The binder covers a surface made mostly of loops, together with a short stretch of helix, on an exonuclease domain-containing protein. It is a 63-residue minibinder that meets this surface with two helices and the loop between them. All structures and outcomes here are model predictions, and none has been checked by experiment.

Target sequence: MNRFAVIDTETTWGDAVMSVGIVIADAVTFELIDKRYYILMPFKDHGGMYTDALYANGIKPDLECSREQAMADLTDFLSNHGATAMFAYNAAFDCRHLPELNHLDWYDIMKVAAYRQHNSSIPDCADCYGTGRLKRGYGVESIYRMLSKERQYCELHNALTDAIDELMIMKLLDHEIDKYTLARI

Starting binder: RKYLGMPESEMTDEQKEVYDDFMDELSDKLSSAAPQGIAITELDNISIRNIIEDYEELMEKLN

Predicted complex (target, then binder):
């Protein structure tokens, strides 16, 4: 593969997708090539902290539209970049919420990032299951802090910034893309 | 459901990973309900049911 996508979704309490963030990356360098951010109508005006997260740090969507329009634009975006591999942190969640994309190949970043045998930044004293999986601190915020050594890092729970941060996790893990074959869902 | 009441002592390490992810997702949904201004009683059953169904499917794949 020459390019891959990292995707993140944010959902309402009722399990409806409010927003989708996606980044396209080079499969050799892991550098960000392109990005898109969708806010799905009518959810942009929901109250509470989820509404604030949709526009975190003044981020503007490329489209505020219906789900149908967003999925059509996203399909064209993936096609234009030749990206057929979808990466997400705990990818079963995002795959379940985006059935329009279930025909693509999906990979779970957490299957690499949260496992001692694949993440050399996990301390020897960390509490892991026999599989190598961290018993705690296996989420994006903890793993990003561990790999970047940026203790002040806070996950914003914005679909675009989280997708960018998940790509950075993959870059900092410093594996070739073929390593993620073990993480296919 | 088949796996929802399963004691942790009967789980494999892979099943414990799935269980931890399930409990985190459930906890996140419960903690997020109050700030949204959404009728929790109307949405609680759908959201919780989907989380449980996903858990049951993942546990079944590991059985």
């Amino acid at each position: 593969m020459n390019r891959f996508a990292v995707i993140d979704t944010e959902t309402t309490w009722g399990d409806a997708v409010m927003s989708v963030g996606i980044v396209i990356a080079d499969a050799v360098t892991f550098e960000l090539i392109d990005k898109r951010y969708y806010i799905l109508m009518p959810f942009k005006d929901h109250g509470g902290m989820y509404t604030d997260a949709l526009y975190a740090n003044g981020i503007k969507p490329d489209l505020e539209c219906s789900r149908e329009q967003a999925m059509a634009d996203l399909t064209d975006f993936l096609s234009n970049h030749g990206a057929t591999a979808m990466f997400a942190y705990n990818a079963a969640f995002d795959c379940r919420h985006l059935p329009e994309l279930n025909h693509l190949d999906w990979y779970d970043i957490m299957k690499v990032a949260a496992y001692r045998q694949h993440n050399s930044s996990i301390p020897d004293c960390a509490d892991c299951y026999g599989t190598g999986r961290l018993k705690r601190g296996y989420g994006v915020e903890s793993i990003y802090r561990m790999l970047s050594k940026e203790r002040q890092y806070c996950e914003l729970h914005n679909a675009l910034t989280d997708a960018i941060d998940e790509l950075m996790i993959m870059k900092l893990l410093d594996h070739e893309i073929d390593k993620y074959t073990l993480a296919r869902i | 459901r088949k796996y929802l009441g399963m004691p942790e002592s009967e789980m494999t390490d892979e099943q414990k990973e799935v269980y931890d992810d399930f409990m985190d997702e459930l906890s996140d949904k419960l903690s997020s309900a109050a700030p949204q201004g959404i009728a929790i009683t109307e949405l609680d059953n759908i959201s919780i049911r989907n989380i449980i169904e996903d858990y049951e499917e993942l546990m079944e794949k590991l059985n």

Each mutant is compared with the parent sequence, meaning the best design so far. Mutations are always in the binder.

## Mutant 1

Q: What follows from K to Y at position 29 and Q to A at position 36? In the first helix, K29 hydrogen-bonds to the target's T11 and T12 backbone and forms a salt bridge with its D15, while Q36 rests against its W13.

A: The mutant is a poorer predicted binder, with no reliable placement on the target. Losing lysine's charge may be responsible, but the two mutations cannot be separated.

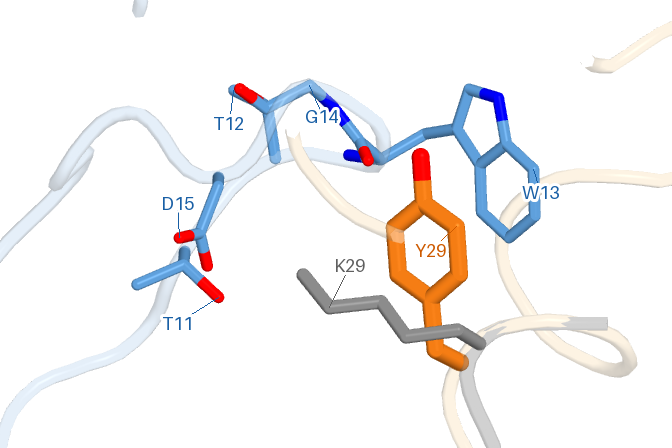
K to Y at position 29, overlaid on the parent's pose near T11, T12 and D15, with the old side chain gray, the new one orange and target residues blue. Throughout, dashed lines are the polar contacts of just the one model drawn; a bond that most other predictions lack is treated as absent in the text.

## Mutant 2

Q: What about E to Q at position 17? This first-helix glutamate forms a salt bridge with the target's K111, hydrogen-bonds to Y115 and T131, and lies against Y129 and R133.

A: A poorer predicted binder results, and its pose is uncertain. Glutamine has nearly the same shape, so the negative charge probably matters near the target's lysine and arginine.

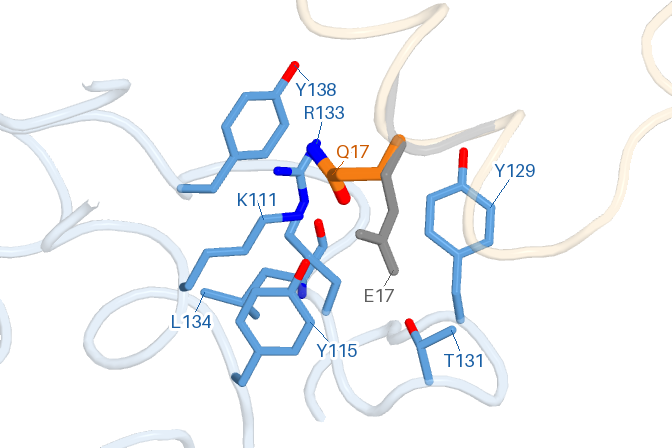
E to Q at position 17, overlaid on the parent's pose among K111, Y115, T131 and R133.

## Mutant 3

Q: How does Q to M at position 36 fare, where glutamine leans on the target's W13?

A: It is about as good a predicted binder as the parent sequence, which stays. Methionine also rests on the tryptophan, suggesting that either long side chain can cover the ring.

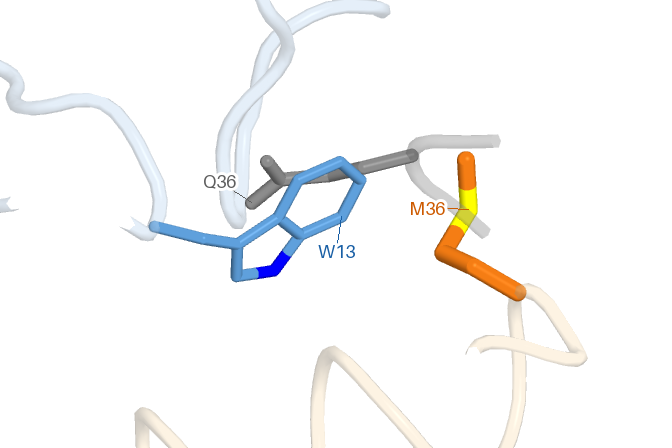
Q to M at position 36 beside W13, with the old binder overlaid on the new pose.

## Mutant 4

Q: What does E to Q at position 14 do? This first-helix residue only grazes the target's T131.

A: Predicted binding is essentially unchanged, and the mutation is not kept. Glutamine grazes T131 too, so charge seems unimportant at this edge.

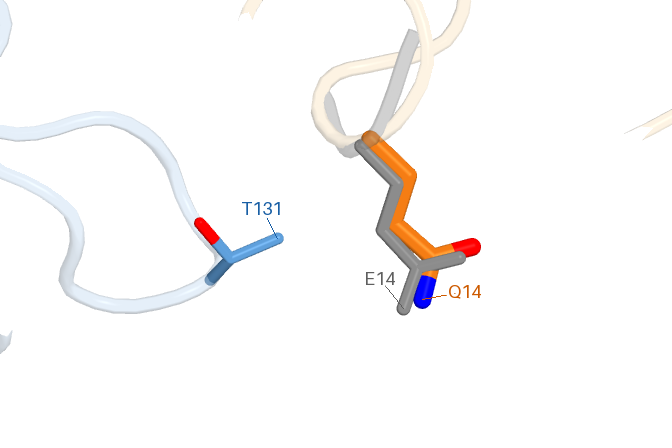
E to Q at position 14, near T131.

## Mutant 5

Q: What happens with V alone, K to V at position 29, replacing the lysine that reaches the target's T11, T12 and D15?

A: This is a far poorer predicted binder, and it cannot be placed with confidence. Valine, like tyrosine, lacks the charged amine that likely holds this loop, and it is also much shorter than lysine.

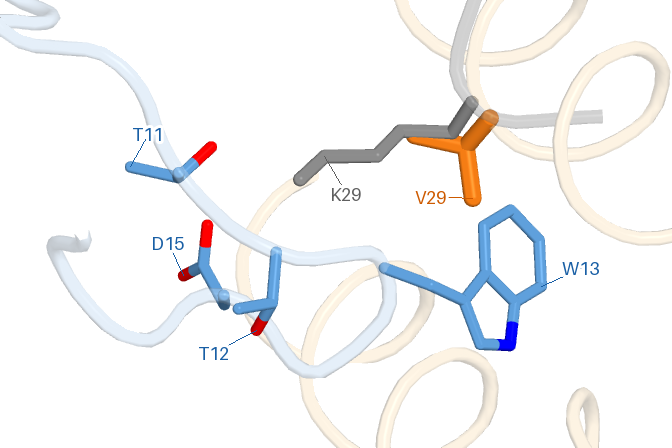
K to V at position 29, overlaid on the parent's pose near T11, T12 and D15.

## Mutant 6

Q: What comes of E to Q at position 25 with N to Q at position 45? E25, in the first helix, lies against the target's F93 and forms a salt bridge with R96. N45, in the second, has no lasting target contact.

A: The pair gives a better predicted binder and becomes the parent sequence. Q25 only brushes F93 and R96, Q45 stays clear of the target, and the binder's Q36 loses touch with W13. These contacts do not explain the gain, and neither mutation can be credited alone.

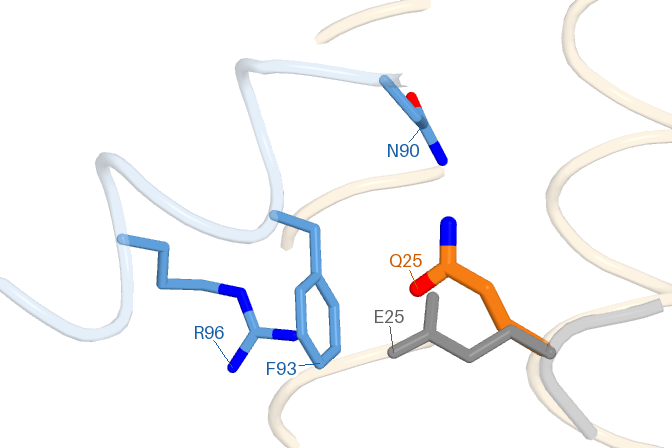
E to Q at position 25, beside N90, F93 and R96.

## Mutant 7

Q: How does K to M at position 29 compare? Besides its polar contacts with the target's T11, T12 and D15, the lysine now lies along W13.

A: The mutant is a much poorer predicted binder, without a dependable pose. Methionine offers similar reach but no charge, which again points to the amine.

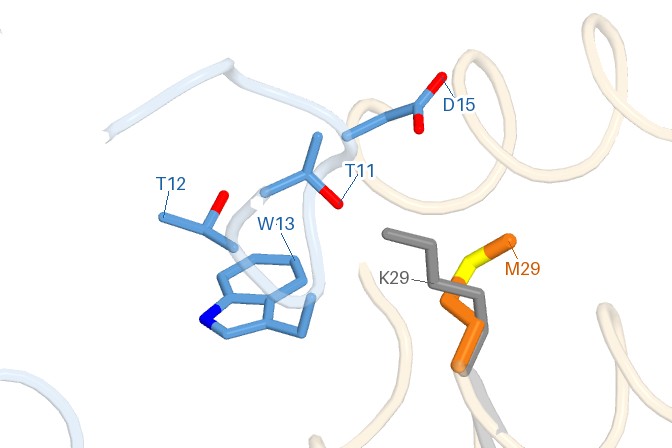
K to M at position 29, overlaid on the parent's pose near T11, T12, W13 and D15.

## Mutant 8

Q: What is the effect of D to E at position 24, where the first helix hydrogen-bonds to the target's Y138?

A: It makes a comparable predicted binder, so the parent sequence stands. Glutamate keeps the hydrogen bond, and the extra length appears tolerable in this setting.

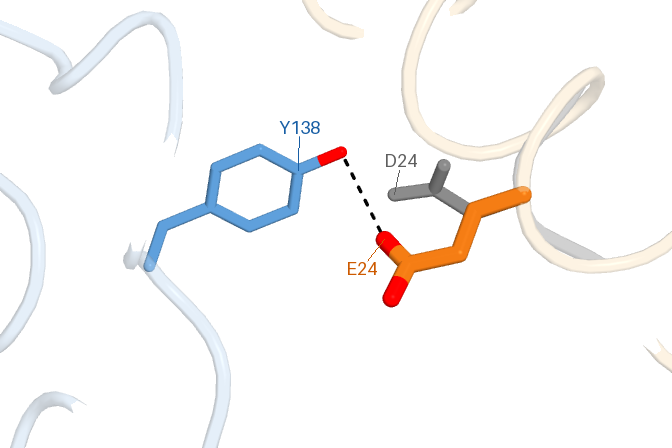
D to E at position 24, next to Y138.

## Mutant 9

Q: What about D to E at position 13 plus E to R at position 17? In the first helix, D13 touches the target's Y129 and hydrogen-bonds to the G130 backbone. E17 hydrogen-bonds to Y115, T131 and, through a backbone contact, R133.

A: Together they yield a far poorer predicted binder with no trustworthy pose. Arginine may be repelled by the target's K111 and R133, though position 13 could contribute.

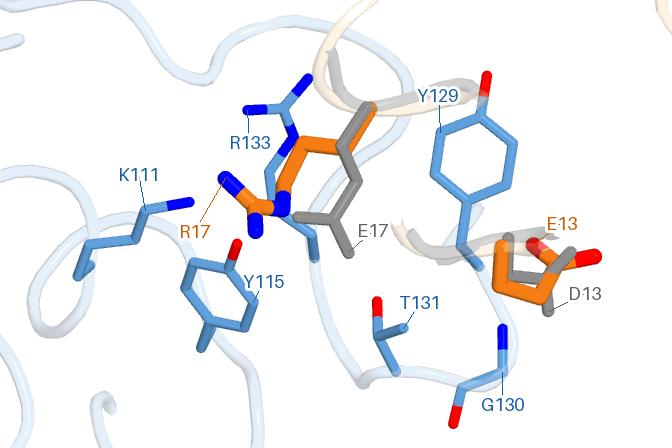
D to E at position 13 and E to R at position 17, overlaid on the parent's pose near Y115, Y129, G130 and R133.

## Mutant 10

Q: What does L to E at position 43 bring? This second-helix leucine makes only faint contact with the target's W13.

A: The result is a much poorer predicted binder whose placement is unresolved. So light a contact hardly explains this. Perhaps leucine supports the binder's own fold, or charge is unwelcome beside the ring.

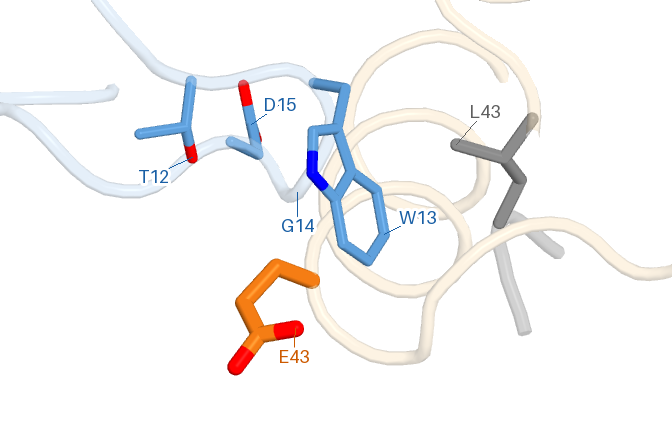
L to E at position 43, overlaid on the parent's pose near W13, G14 and D15.

## Mutant 11

Q: How do E to Y at position 17 and I to L at position 38 fare? E17 sits among the target's Y115, Y129, T131 and R133, and I38, in the binder's loop, rests on W13.

A: They make a far poorer predicted binder, lacking a reliable pose. Like glutamine and arginine, tyrosine removes the acid at 17, a plausible cause, but the loop mutation's share is unknown.

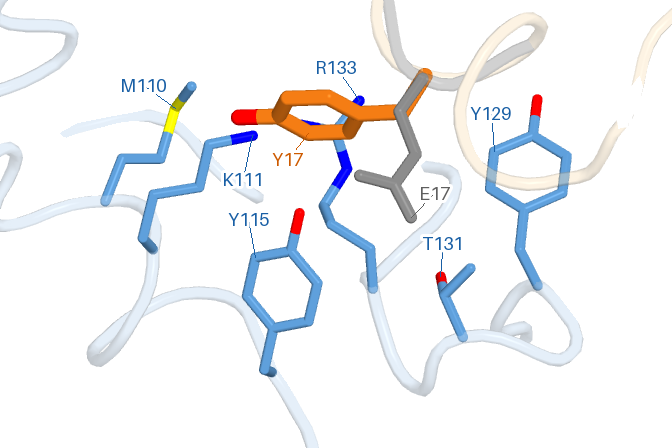
E to Y at position 17, overlaid on the parent's pose among K111, Y115, Y129 and R133.

## Mutant 12

Q: What follows from L to D at position 58, a second-helix site with no persistent target contact?

A: This mutant is a better predicted binder and takes over as the parent sequence. D58 forms a salt bridge with the target's R96, the likely source of the gain. Elsewhere, the binder's D21 trades its salt bridge with R133 for a hydrogen bond to N90.

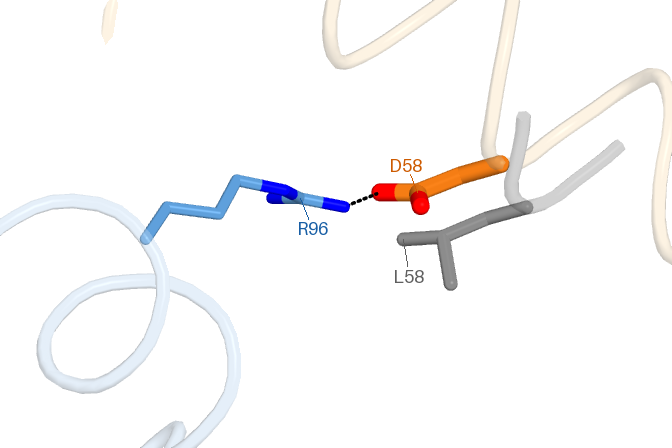
L to D at position 58, beside R96.

## Mutant 13

Q: What happens with L to Y at position 43, where leucine now lies against the target's W13?

A: It is a far poorer predicted binder, and no pose is convincing. Tyrosine is bulkier and glutamate charged, so both results suggest that this site prefers a modestly sized nonpolar residue.

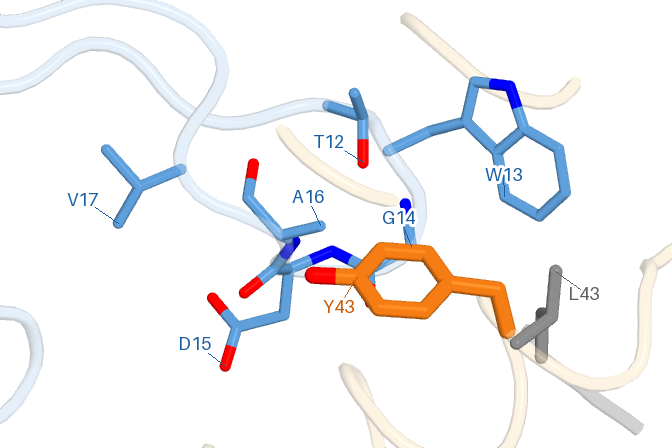
L to Y at position 43, overlaid on the parent's pose near W13, G14 and D15.

## Mutant 14

Q: What about D to R at position 54? This second-helix aspartate lies against the target's R96 and forms a salt bridge with it.

A: The charge reversal produces a better predicted binder, which is carried forward. R54 still lies along R96 but now forms a salt bridge with the target's D15, and the binder's D28 gains contact with M49. Arginine's reach probably adds a grip on the D15 loop while D58 continues to pair with R96.

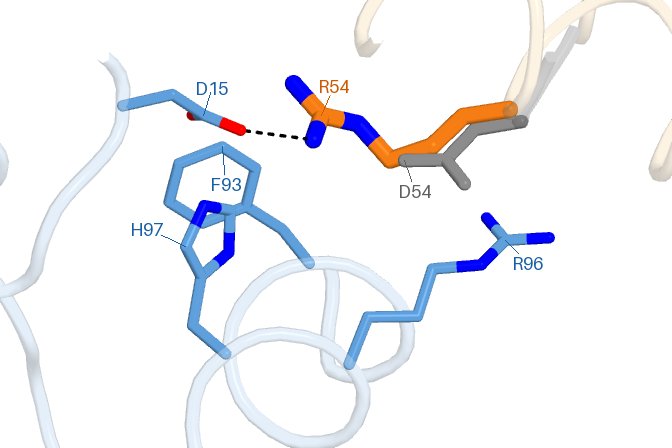
D to R at position 54, among D15, F93, R96 and H97.

## Mutant 15

Q: What comes of D to I at position 44 with D to E at position 58? Both are in the second helix, where D44 skims the target's W13 and D58 pairs with R96.

A: The combination is a poorer predicted binder. I44 settles against W13, but E58 has no stable target contact. In the first helix, D21 returns from N90 to R133, D20 shifts from R133 to Y129, and Q25 leaves F93. The lost R96 bridge may outweigh the new packing, although neither mutation is tested alone.

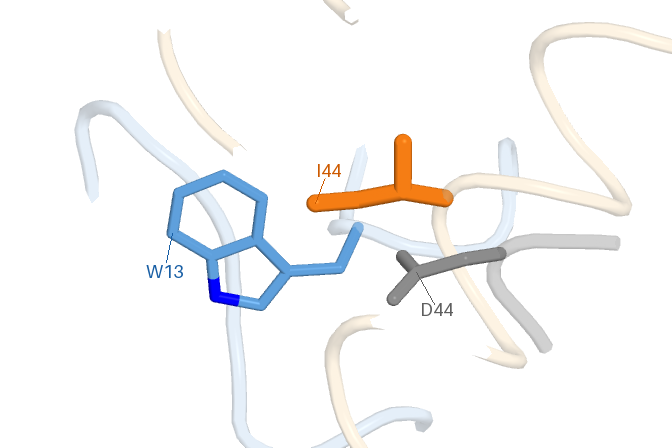
D to I at position 44, beside W13.

## Mutant 16

Q: How does D to E at position 24 fare in the present parent sequence, where aspartate still hydrogen-bonds to the target's Y138?

A: Here it gives a poorer predicted binder. The hydrogen bond survives, but the binder's Q25, D28 and Q36 lose their respective contacts with F93, M49 and W13. The longer side chain may nudge the helix away, a cost not apparent before positions 54 and 58 changed.

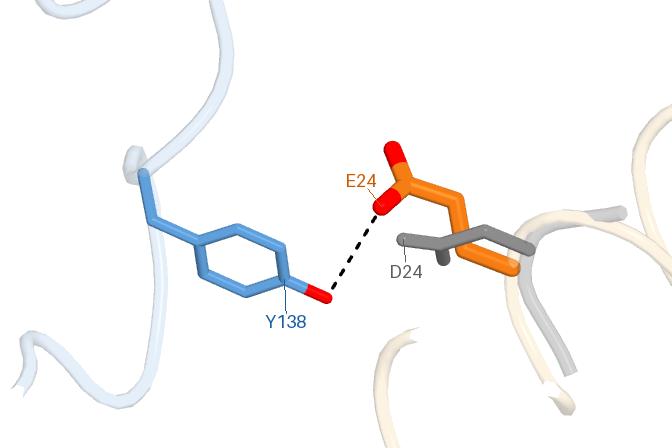
D to E at position 24, next to Y138.

## Mutant 17

Q: What does S to E at position 47 do? This second-helix serine hydrogen-bonds to the backbone of the target's W13 and sits against G14.

A: The mutant is a much poorer predicted binder, with its position on the target uncertain. Glutamate is probably too large for so close an approach, and it brings negative charge near the target's D15.

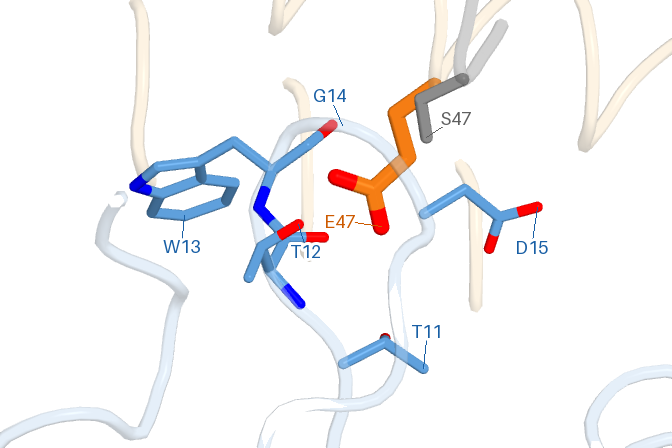
S to E at position 47, overlaid on the parent's pose near W13, G14 and D15.

## The final design

Mutant 14 is the best overall, a far better predicted binder than the start, with a confidently modelled interface. It carries E to Q at position 25, N to Q at position 45, D to R at position 54 and L to D at position 58.

Final binder: RKYLGMPESEMTDEQKEVYDDFMDQLSDKLSSAAPQGIAITELDQISIRNIIERYEEDMEKLN

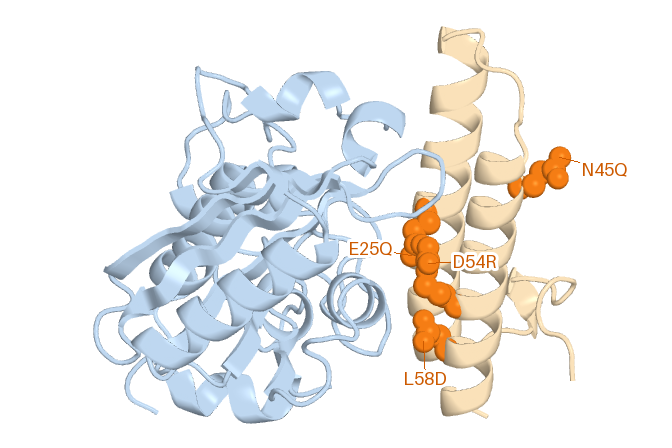
The final complex, with the target pale blue, the binder pale orange and the side chains that differ from the start as orange spheres.

## What this target wants

Along the target's loop from T12 to D15, the predictions favor lysine at binder position 29, a small serine at 47 and arginine at 54 reaching D15. Near W13 they favor leucine at 43, while glutamine or methionine serves at 36.

On the target's basic and tyrosine-rich patches, they favor acids: glutamate at 17 beside Y115, T131 and R133, aspartate at 24 for Y138, and aspartate at 58 for R96. Glutamine at 25 and 45 is supported only as a pair.

The predictions argue against removing the charge at 17 or 29, placing glutamate or tyrosine at 43, and putting glutamate at 47. Even lengthening aspartate to glutamate calls for caution, since its effect at 24 depends on the rest of the binder.